Designing a minibinder for flagellar assembly factor FliW from Myxococcia

Target sequence: MGERIRFESRRVGPIEVEASDVLTFEPLPGFPDRTKFVVVEHAEGSEMAWLVSLDDPDLAFVVTTPWTFFPNYDPPIEREHLASLGIEKKNEVEILTIVTLSGKSIFLNLAAPLLINATTRHGVQVISDDPRFTTRAAIPELRSTSQKTETSEERPVPPAP

Starting binder: QYFDEEEIEELMQQLEILMKRLRKLRDKIFKKLSKYNDDDDDDDYDYYTGDGDDDDTGFINELLGLFDEFIKAMRKFRAVRAKLREYFSEQ

In silico complex, binder last:
């Protein structure tokens, strides 16, 4: 019988997960002491999920795989990021991006992907200063009609957690 | 390569239908998102309502369900558009 963890998240409600599903992250910028997370799909087969903190009942992020919206995304991952996770091959890493729901805007943070070693359940958020990547990547088909369209040619802003 | 005018016309009609679907889903998503921000006077994520009121949980789940529908329509739209682009790039 596998060990189970029950947790009351104020963002997604009560959850019950296997202890082996728990992710341990290097501290995310702005969130010290919050290192234990679990990925909870919004629904079976959904491309959208929650990254739920097991350390803070008020903390969860909406996440997705970036290629769902940006098929040509080449993440700003360096060899040292992979080495810090004990990863030698790209197929050993899982990549998620935070979806920002802010005001009337919906963005993916392509400058700061989350990297996860699926075997060890360790993760890290990459923070990139590379101007090719933006923290506010807008999905072209999902732009508000009341907003002026920003083109993909605009210079990315530095990432924020 | 041989191009079937009837197939191209069908693809263009599909593209128009998918554009309308995406616009409708986008409007629903932003309507839901606008209500979420209006309820954000003290950050609704921080409150338990207690009375069987699940507005925060139910609201977010409905929003993510709309994203699932949007993603499905977006993938179809992108596929149809790609087929049409192949046709026009050969001219």
């Amino acid at each position: 019988m596998g060990e189970r963890i029950r947790f009351e998240s104020r963002r997604v409600g009560p959850i019950e997960v296997e202890a082996s599903d728990v992710l341990t992250f290097e501290p995310l910028p702005g969130f010290p002491d919050r290192t234990k997370f679990v990925v909870v799909e919004h629904a079976e087969g959904s491309e959208m999920a929650w990254l739920v903190s097991l350390d803070d009942p008020d903390l969860a992020f909406v996440v997705t795989t970036p290629w769902t919206f940006f098929p040509n995304y080449d993440p700003p991952i360096e060899r040292e990021h992979l080495a810090s996770l004990g990863i030698e091959k790209k197929n050993e890493v899982e990549i998620l991006t935070i979806v920002t729901l802010s005001g009337k805007s919906i963005f993916l943070n392509l400058a700061a992907p989350l990297l996860i070693n699926a075997t060890t359940r360790h993760g890290v958020q990459v923070i990139s200063d590379d101007p090719r990547f933006t923290t506010r990547a807008a999905i072209p088909e999902l732009r508000s009609t009341s907003q002026k369209t920003e083109t993909s040619e605009e210079r990315p802003v530095p990432p924020a957690p | 390569q041989y191009f079937d005018e009837e197939e191209i016309e069908e693809l263009m009609q599909q593209l128009e239908i998918l554009m309308k679907r995406l616009r409708k889903l986008r409007d629903k998503i932003f309507k839901k998102l606008s209500k979420y921000n209006d309820d954000d006077d003290d950050d609704d994520y921080d409150y338990y309502t207690g009375d069987g009121d699940d507005d925060d949980t139910g609201f977010i789940n409905e929003l993510l369900g709309l994203f699932d529908e949007f993603i499905k329509a977006m993938r179809k739209f992108r596929a149809v558009r790609a087929k049409l682009r192949e046709y026009f790039s050969e001219q």

All structures and changes in binding described here come from prediction, not from measurement.

The first candidate is F30->D + D46->N. F30, on the binder's first helix, packs against the target's K104, L142, R143 and S144, while D46, in the binder's long loop, has no stable contact. Carrying these edits, the binder is predicted to bind less well than the starting baseline, which stays. No reliable pose emerges. A plausible cause is the replacement of a large nonpolar ring with a short, charged side chain beside the target's L142.

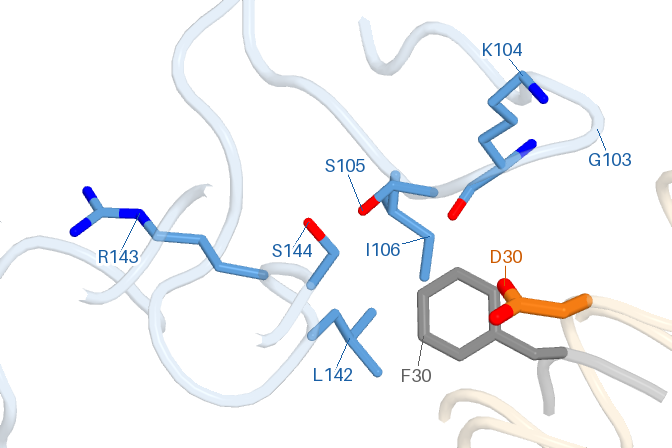
F30->D near target K104, L142, R143 and S144, with the old side chain gray, the new one orange and target residues blue. In every panel, a dashed line is a polar contact in that particular model; the text goes by what most predictions agree on, which may be fewer bonds.

Next is D46->N + G52->P, at two binder loop positions with no lasting hold on the target. With this pair, predicted binding gets better, and the candidate becomes the baseline. N46 packs against the target's I98 and hydrogen-bonds to its Q125, and P52 rests on its D58. The binder's L15 and E16 also pick up target P156 and R155, respectively. A neutral amide may settle more easily than a carboxylate here, and proline may stiffen the loop. Since D46->N appears in both candidates, F30->D probably caused the earlier loss.

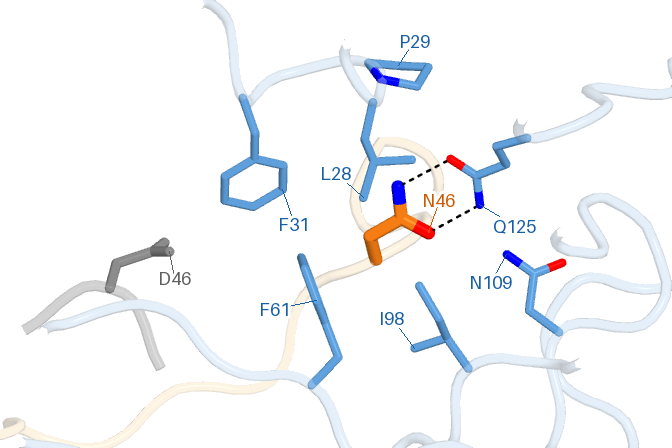
D46->N near target F31, I98 and Q125, with the old binder overlaid on the new pose.

F67->W + F88->V changes two rings on the binder's second helix. F67 sits among the target's M48, F69, I106, I139 and L142, and F88 lies along its V157, P158 and P159. The variant shows a large loss of predicted affinity and is dropped. It cannot be placed on the target with confidence. Tryptophan may overfill the nonpolar pocket, or valine may cover too little of the proline-rich tail.

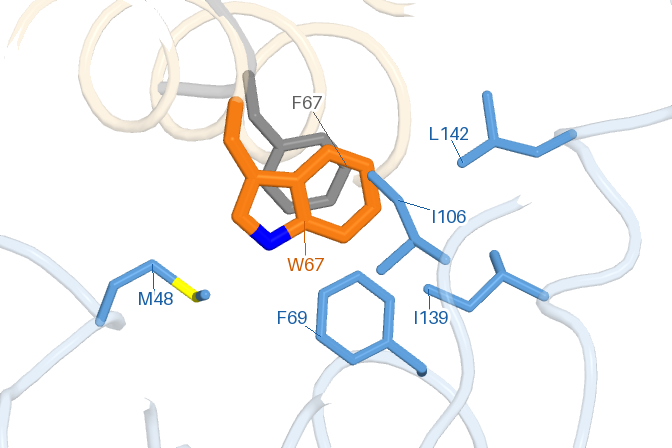
F67->W among target M48, F69, I106, I139 and L142.

In I29->S + D38->K, the binder's first-helix I29 starts out against target L142, and its loop residue D38 against target K104. Carrying both edits, the binder is severely impaired in modelled binding, so the baseline holds. Neither new residue keeps a contact. Serine gives up nonpolar surface, and lysine brings a positive charge toward another lysine; either could account for the drop.

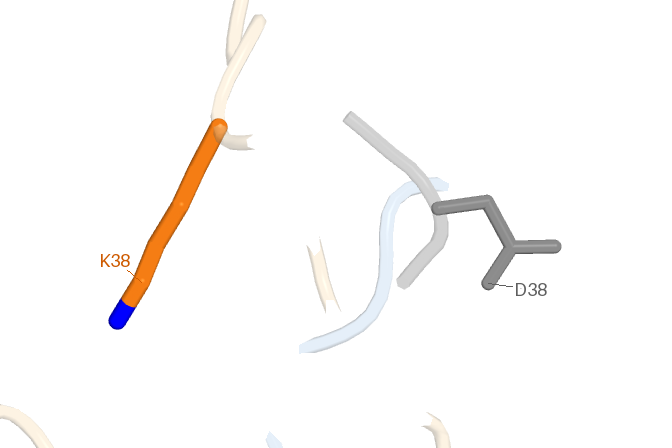
D38->K with the old binder overlaid on the new pose and no target residue near enough to draw.

F30->Y + F70->L alters a ring on each binder helix. Both touch the target's L142, and F70 also touches its E141. Here predicted binding gets worse, and the edits are set aside. Y30 packs on target K104 instead of L142, while L70 keeps L142 but loses E141. The binder's L15 and E16 also let go of the target's tail. Thinner packing around L142 is a likely contributor.

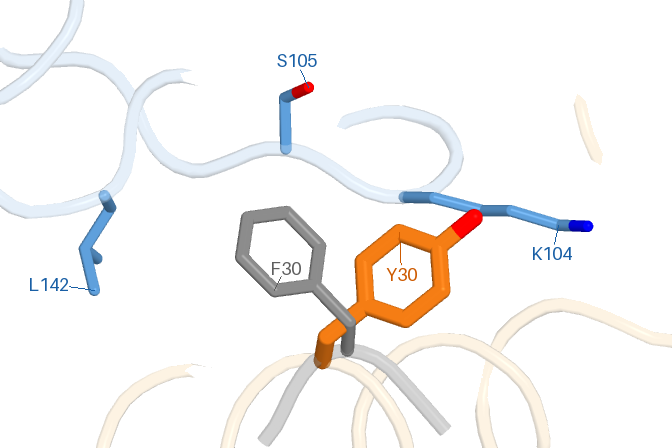
F30->Y beside target K104, S105 and L142.

D68->E + R81->Y falls on the binder's second helix. D68 hydrogen-bonds to target S46, while R81 bonds to the backbone of target S152 and packs on P156. The result is a steep loss of computed affinity, and the baseline is unchanged. With no dependable pose, the cause is uncertain. Glutamate keeps the charge but may overreach S46, and tyrosine may not reproduce arginine's backbone bond.

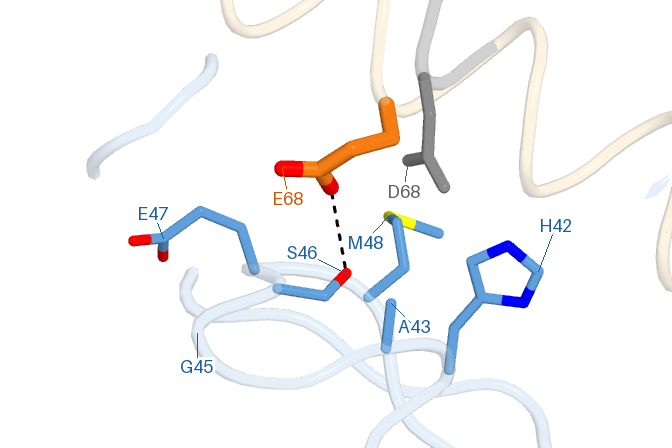
D68->E near target H42, S46, E47 and M48.

L64->K + R78->K sits on the same helix. The binder's L64 nestles among target H42, M48, W50 and V62, and its R78 forms a salt bridge with target E141. With the two lysines, the binder is predicted to be greatly impaired and is not kept. The model finds no convincing placement. Burying a charge in L64's largely nonpolar site seems the likelier problem, since the other edit preserves charge.

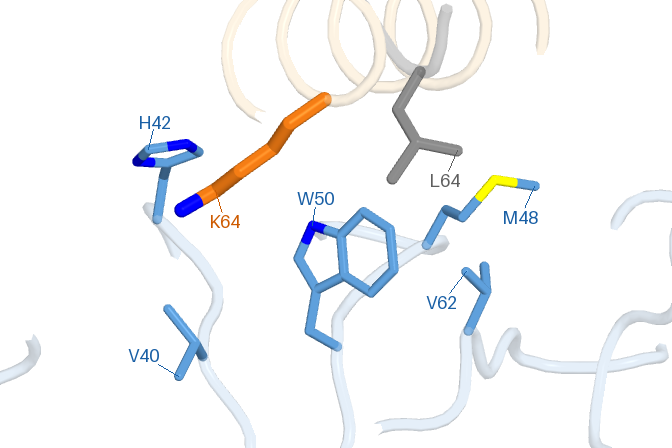
L64->K among target H42, M48, W50 and V62.

Next comes L15->F + F70->Y. L15, on the binder's first helix, packs against target R155 and P156, and F70 against target E141 and L142. Binding is expected to get worse, so the baseline stands. Both new residues keep those partners, and Y70 adds a hydrogen bond to the backbone of target E141. The contacts do not explain the decline.

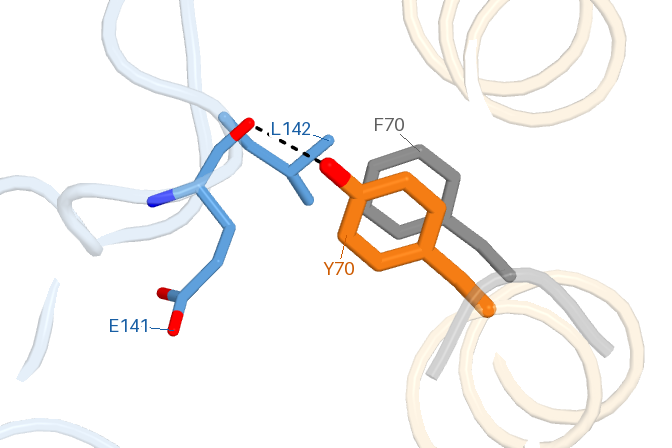
F70->Y beside target E141 and L142.

In M12->Y + Y47->N, the binder's first-helix M12 only grazes target P158, and its loop residue Y47 only grazes target T100. This variant gains predicted affinity and becomes the baseline. Y12 packs on target R155 and P158 and hydrogen-bonds to the backbone of P156. N47 just brushes target F61, but its binder neighbors Y45, Y48 and T49 gain contacts with target A112, D58 and W50, respectively. Tyrosine plausibly suits the tail, offering a flat ring and a hydrogen-bond donor, though the loop may share the credit.

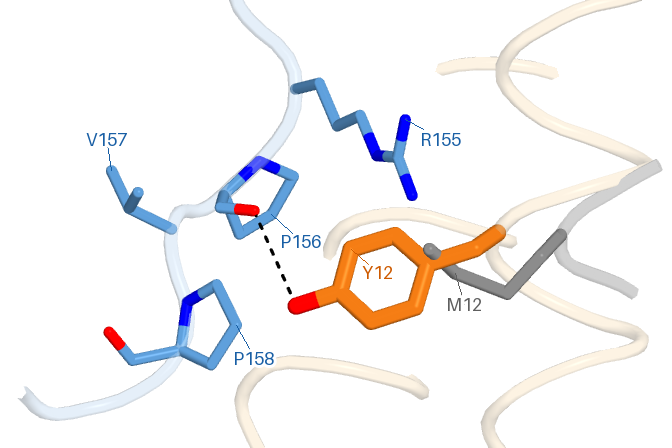
M12->Y along target R155, P156, V157 and P158.

D38->E + L63->Q changes a binder loop residue that touches target G103 and K104, and a second-helix residue that touches target L101. Carrying them, the binder is strongly impaired in predicted binding and is discarded. E38 has no stable partner, and although Q63 still meets target L101, the binder's L33 loses target L101, S102 and I106. A longer acid, or a polar amide against leucine, may unsettle this patch.

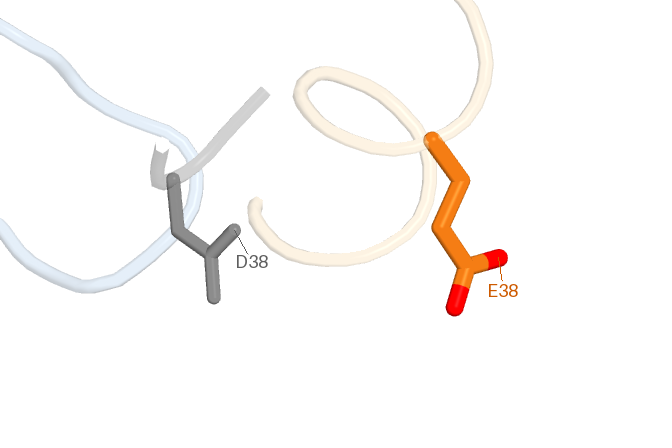
D38->E with the old binder superposed on the new pose and no target residue within drawing range.

R75->E + R78->A replaces two second-helix binder arginines that form salt bridges with target E47 and E141, respectively. Modelled binding gets worse, and the baseline remains. Neither replacement holds a contact, and the binder's loop trades some partners for others. This acidic part of the target probably prefers positive charge opposite it.

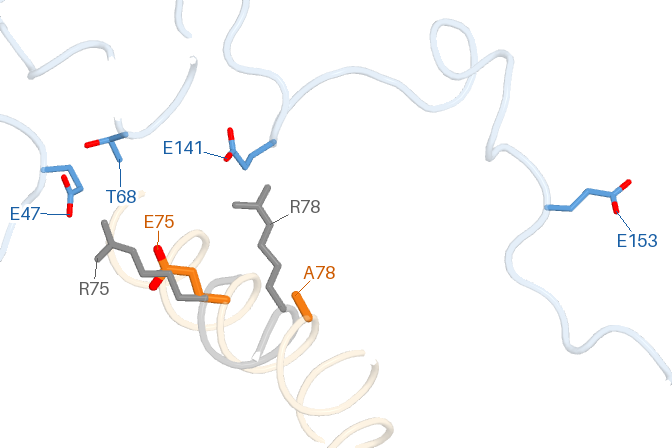
R75->E + R78->A near target E47, T68 and E141.

In E16->D + Y45->I, the binder's first-helix E16 now makes only a glancing contact with target R155. Its loop residue Y45 bonds through the backbone to target N109 and packs on A112, I127 and T135. The pair brings a predicted affinity gain and is carried forward. D16 forms a salt bridge with target R155, while I45 keeps N109 and I127 but gives up the other two. The salt bridge may explain the gain, though neither edit is tested alone.

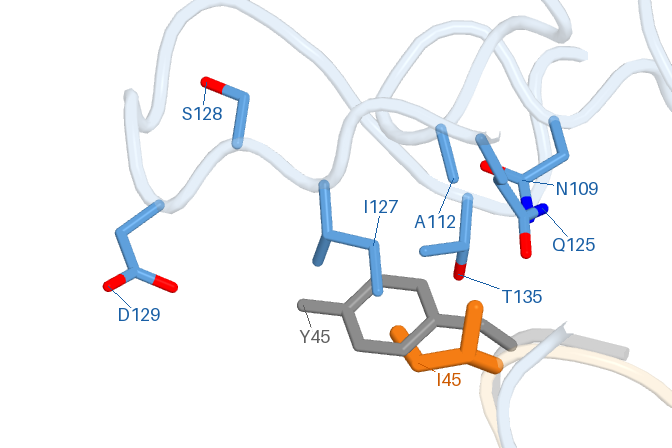
Y45->I near target N109, A112, I127 and T135.

R26->D + D38->E involves the binder's first-helix R26, which hydrogen-bonds to the backbone of target L142, and D38, still against target G103 and K104. With these edits, the binder is predicted to bind far more weakly, and the baseline stays. D26 gains a salt bridge and a backbone hydrogen bond with target R143, but E38 only skims target L101, S102 and G103. The binder's D16, F30 and L33 also lose target R155, L142 and L101, respectively. Every candidate altering D38 so far falls sharply, which implicates that position, although a second edit is always present.

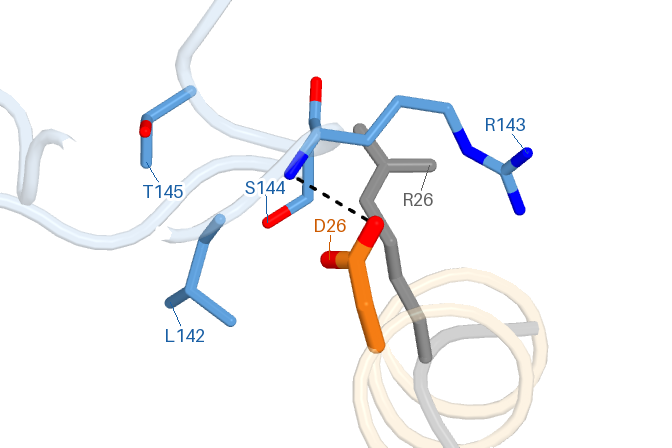
R26->D beside target L142, R143 and S144.

R26->K + S34->D edits the binder's first helix, where R26 bonds to the backbone of target L142 and S34 lightly touches target G103. Predicted binding stays about where it was, and the baseline is retained. K26 packs on L142 without the hydrogen bond, and D34 remains marginal. That bond appears dispensable, at least with a long, positive side chain in place.

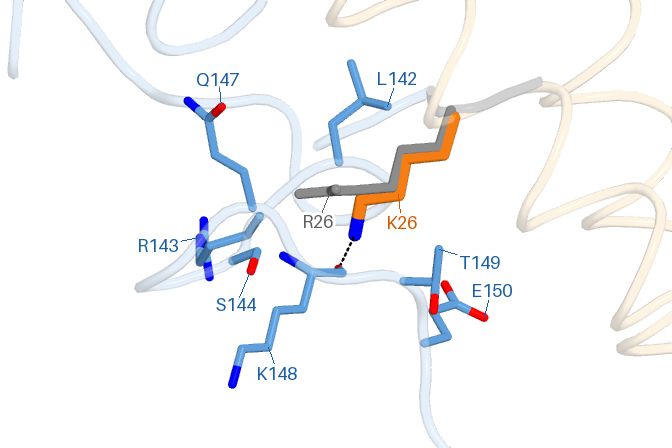
R26->K beside target L142, R143 and S144.

G65->D + R85->Y edits the binder's second helix, where G65 grazes target H42 and R85 packs on target P156. Computed affinity is roughly level, so the edits are not adopted. D65 hydrogen-bonds to target H42, but the binder's D68 loses its own bond to that histidine, and Y85 finds no steady partner. The gains and losses may simply cancel.

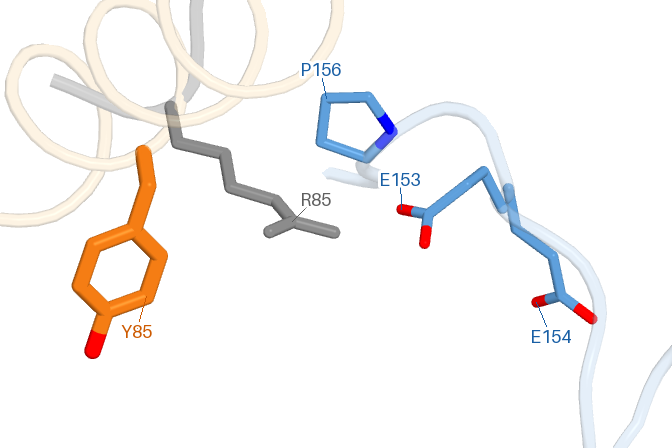
R85->Y near target E153, E154 and P156.

The best design combines D46->N + G52->P, M12->Y + Y47->N and E16->D + Y45->I. It is predicted to bind far better than the start, with a confidently modelled interface.

Final binder: QYFDEEEIEELYQQLDILMKRLRKLRDKIFKKLSKYNDDDDDDDINNYTGDPDDDDTGFINELLGLFDEFIKAMRKFRAVRAKLREYFSEQ

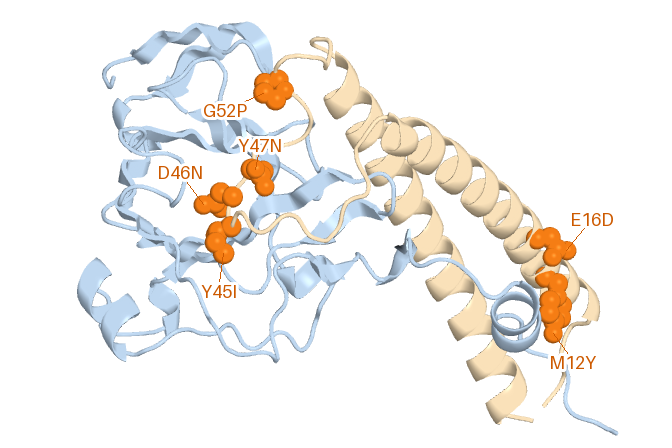
The final complex, with the target pale blue, the binder pale orange and side chains that differ from the start as orange spheres.

The predictions favor a nonpolar core, bearing in mind that every edit is tested in a pair. Binder I29, F30, F67 and F70 surround the target's L142, binder L33 covers its L101 and I106, and binder L64 lies against its M48 and V62. Along the target's tail, the models favor binder Y12 and F88 on the prolines and D16 opposite R155. They also favor arginines at binder 75 and 78 facing target E47 and E141, and aspartates at binder 38 and 68 facing target K104 and S46. In the binder's loop, the preferred combination includes I45 against target I127, N46 bonded to target Q125, N47 and P52.

The predictions argue against polar or charged residues in the core, resizing its phenylalanines, lengthening the aspartates at binder 38 and 68, and removing the paired arginines. Binder positions 34, 65 and 85 look more tolerant, as does lysine at 26. An added hydrogen bond or salt bridge does not by itself raise predicted affinity.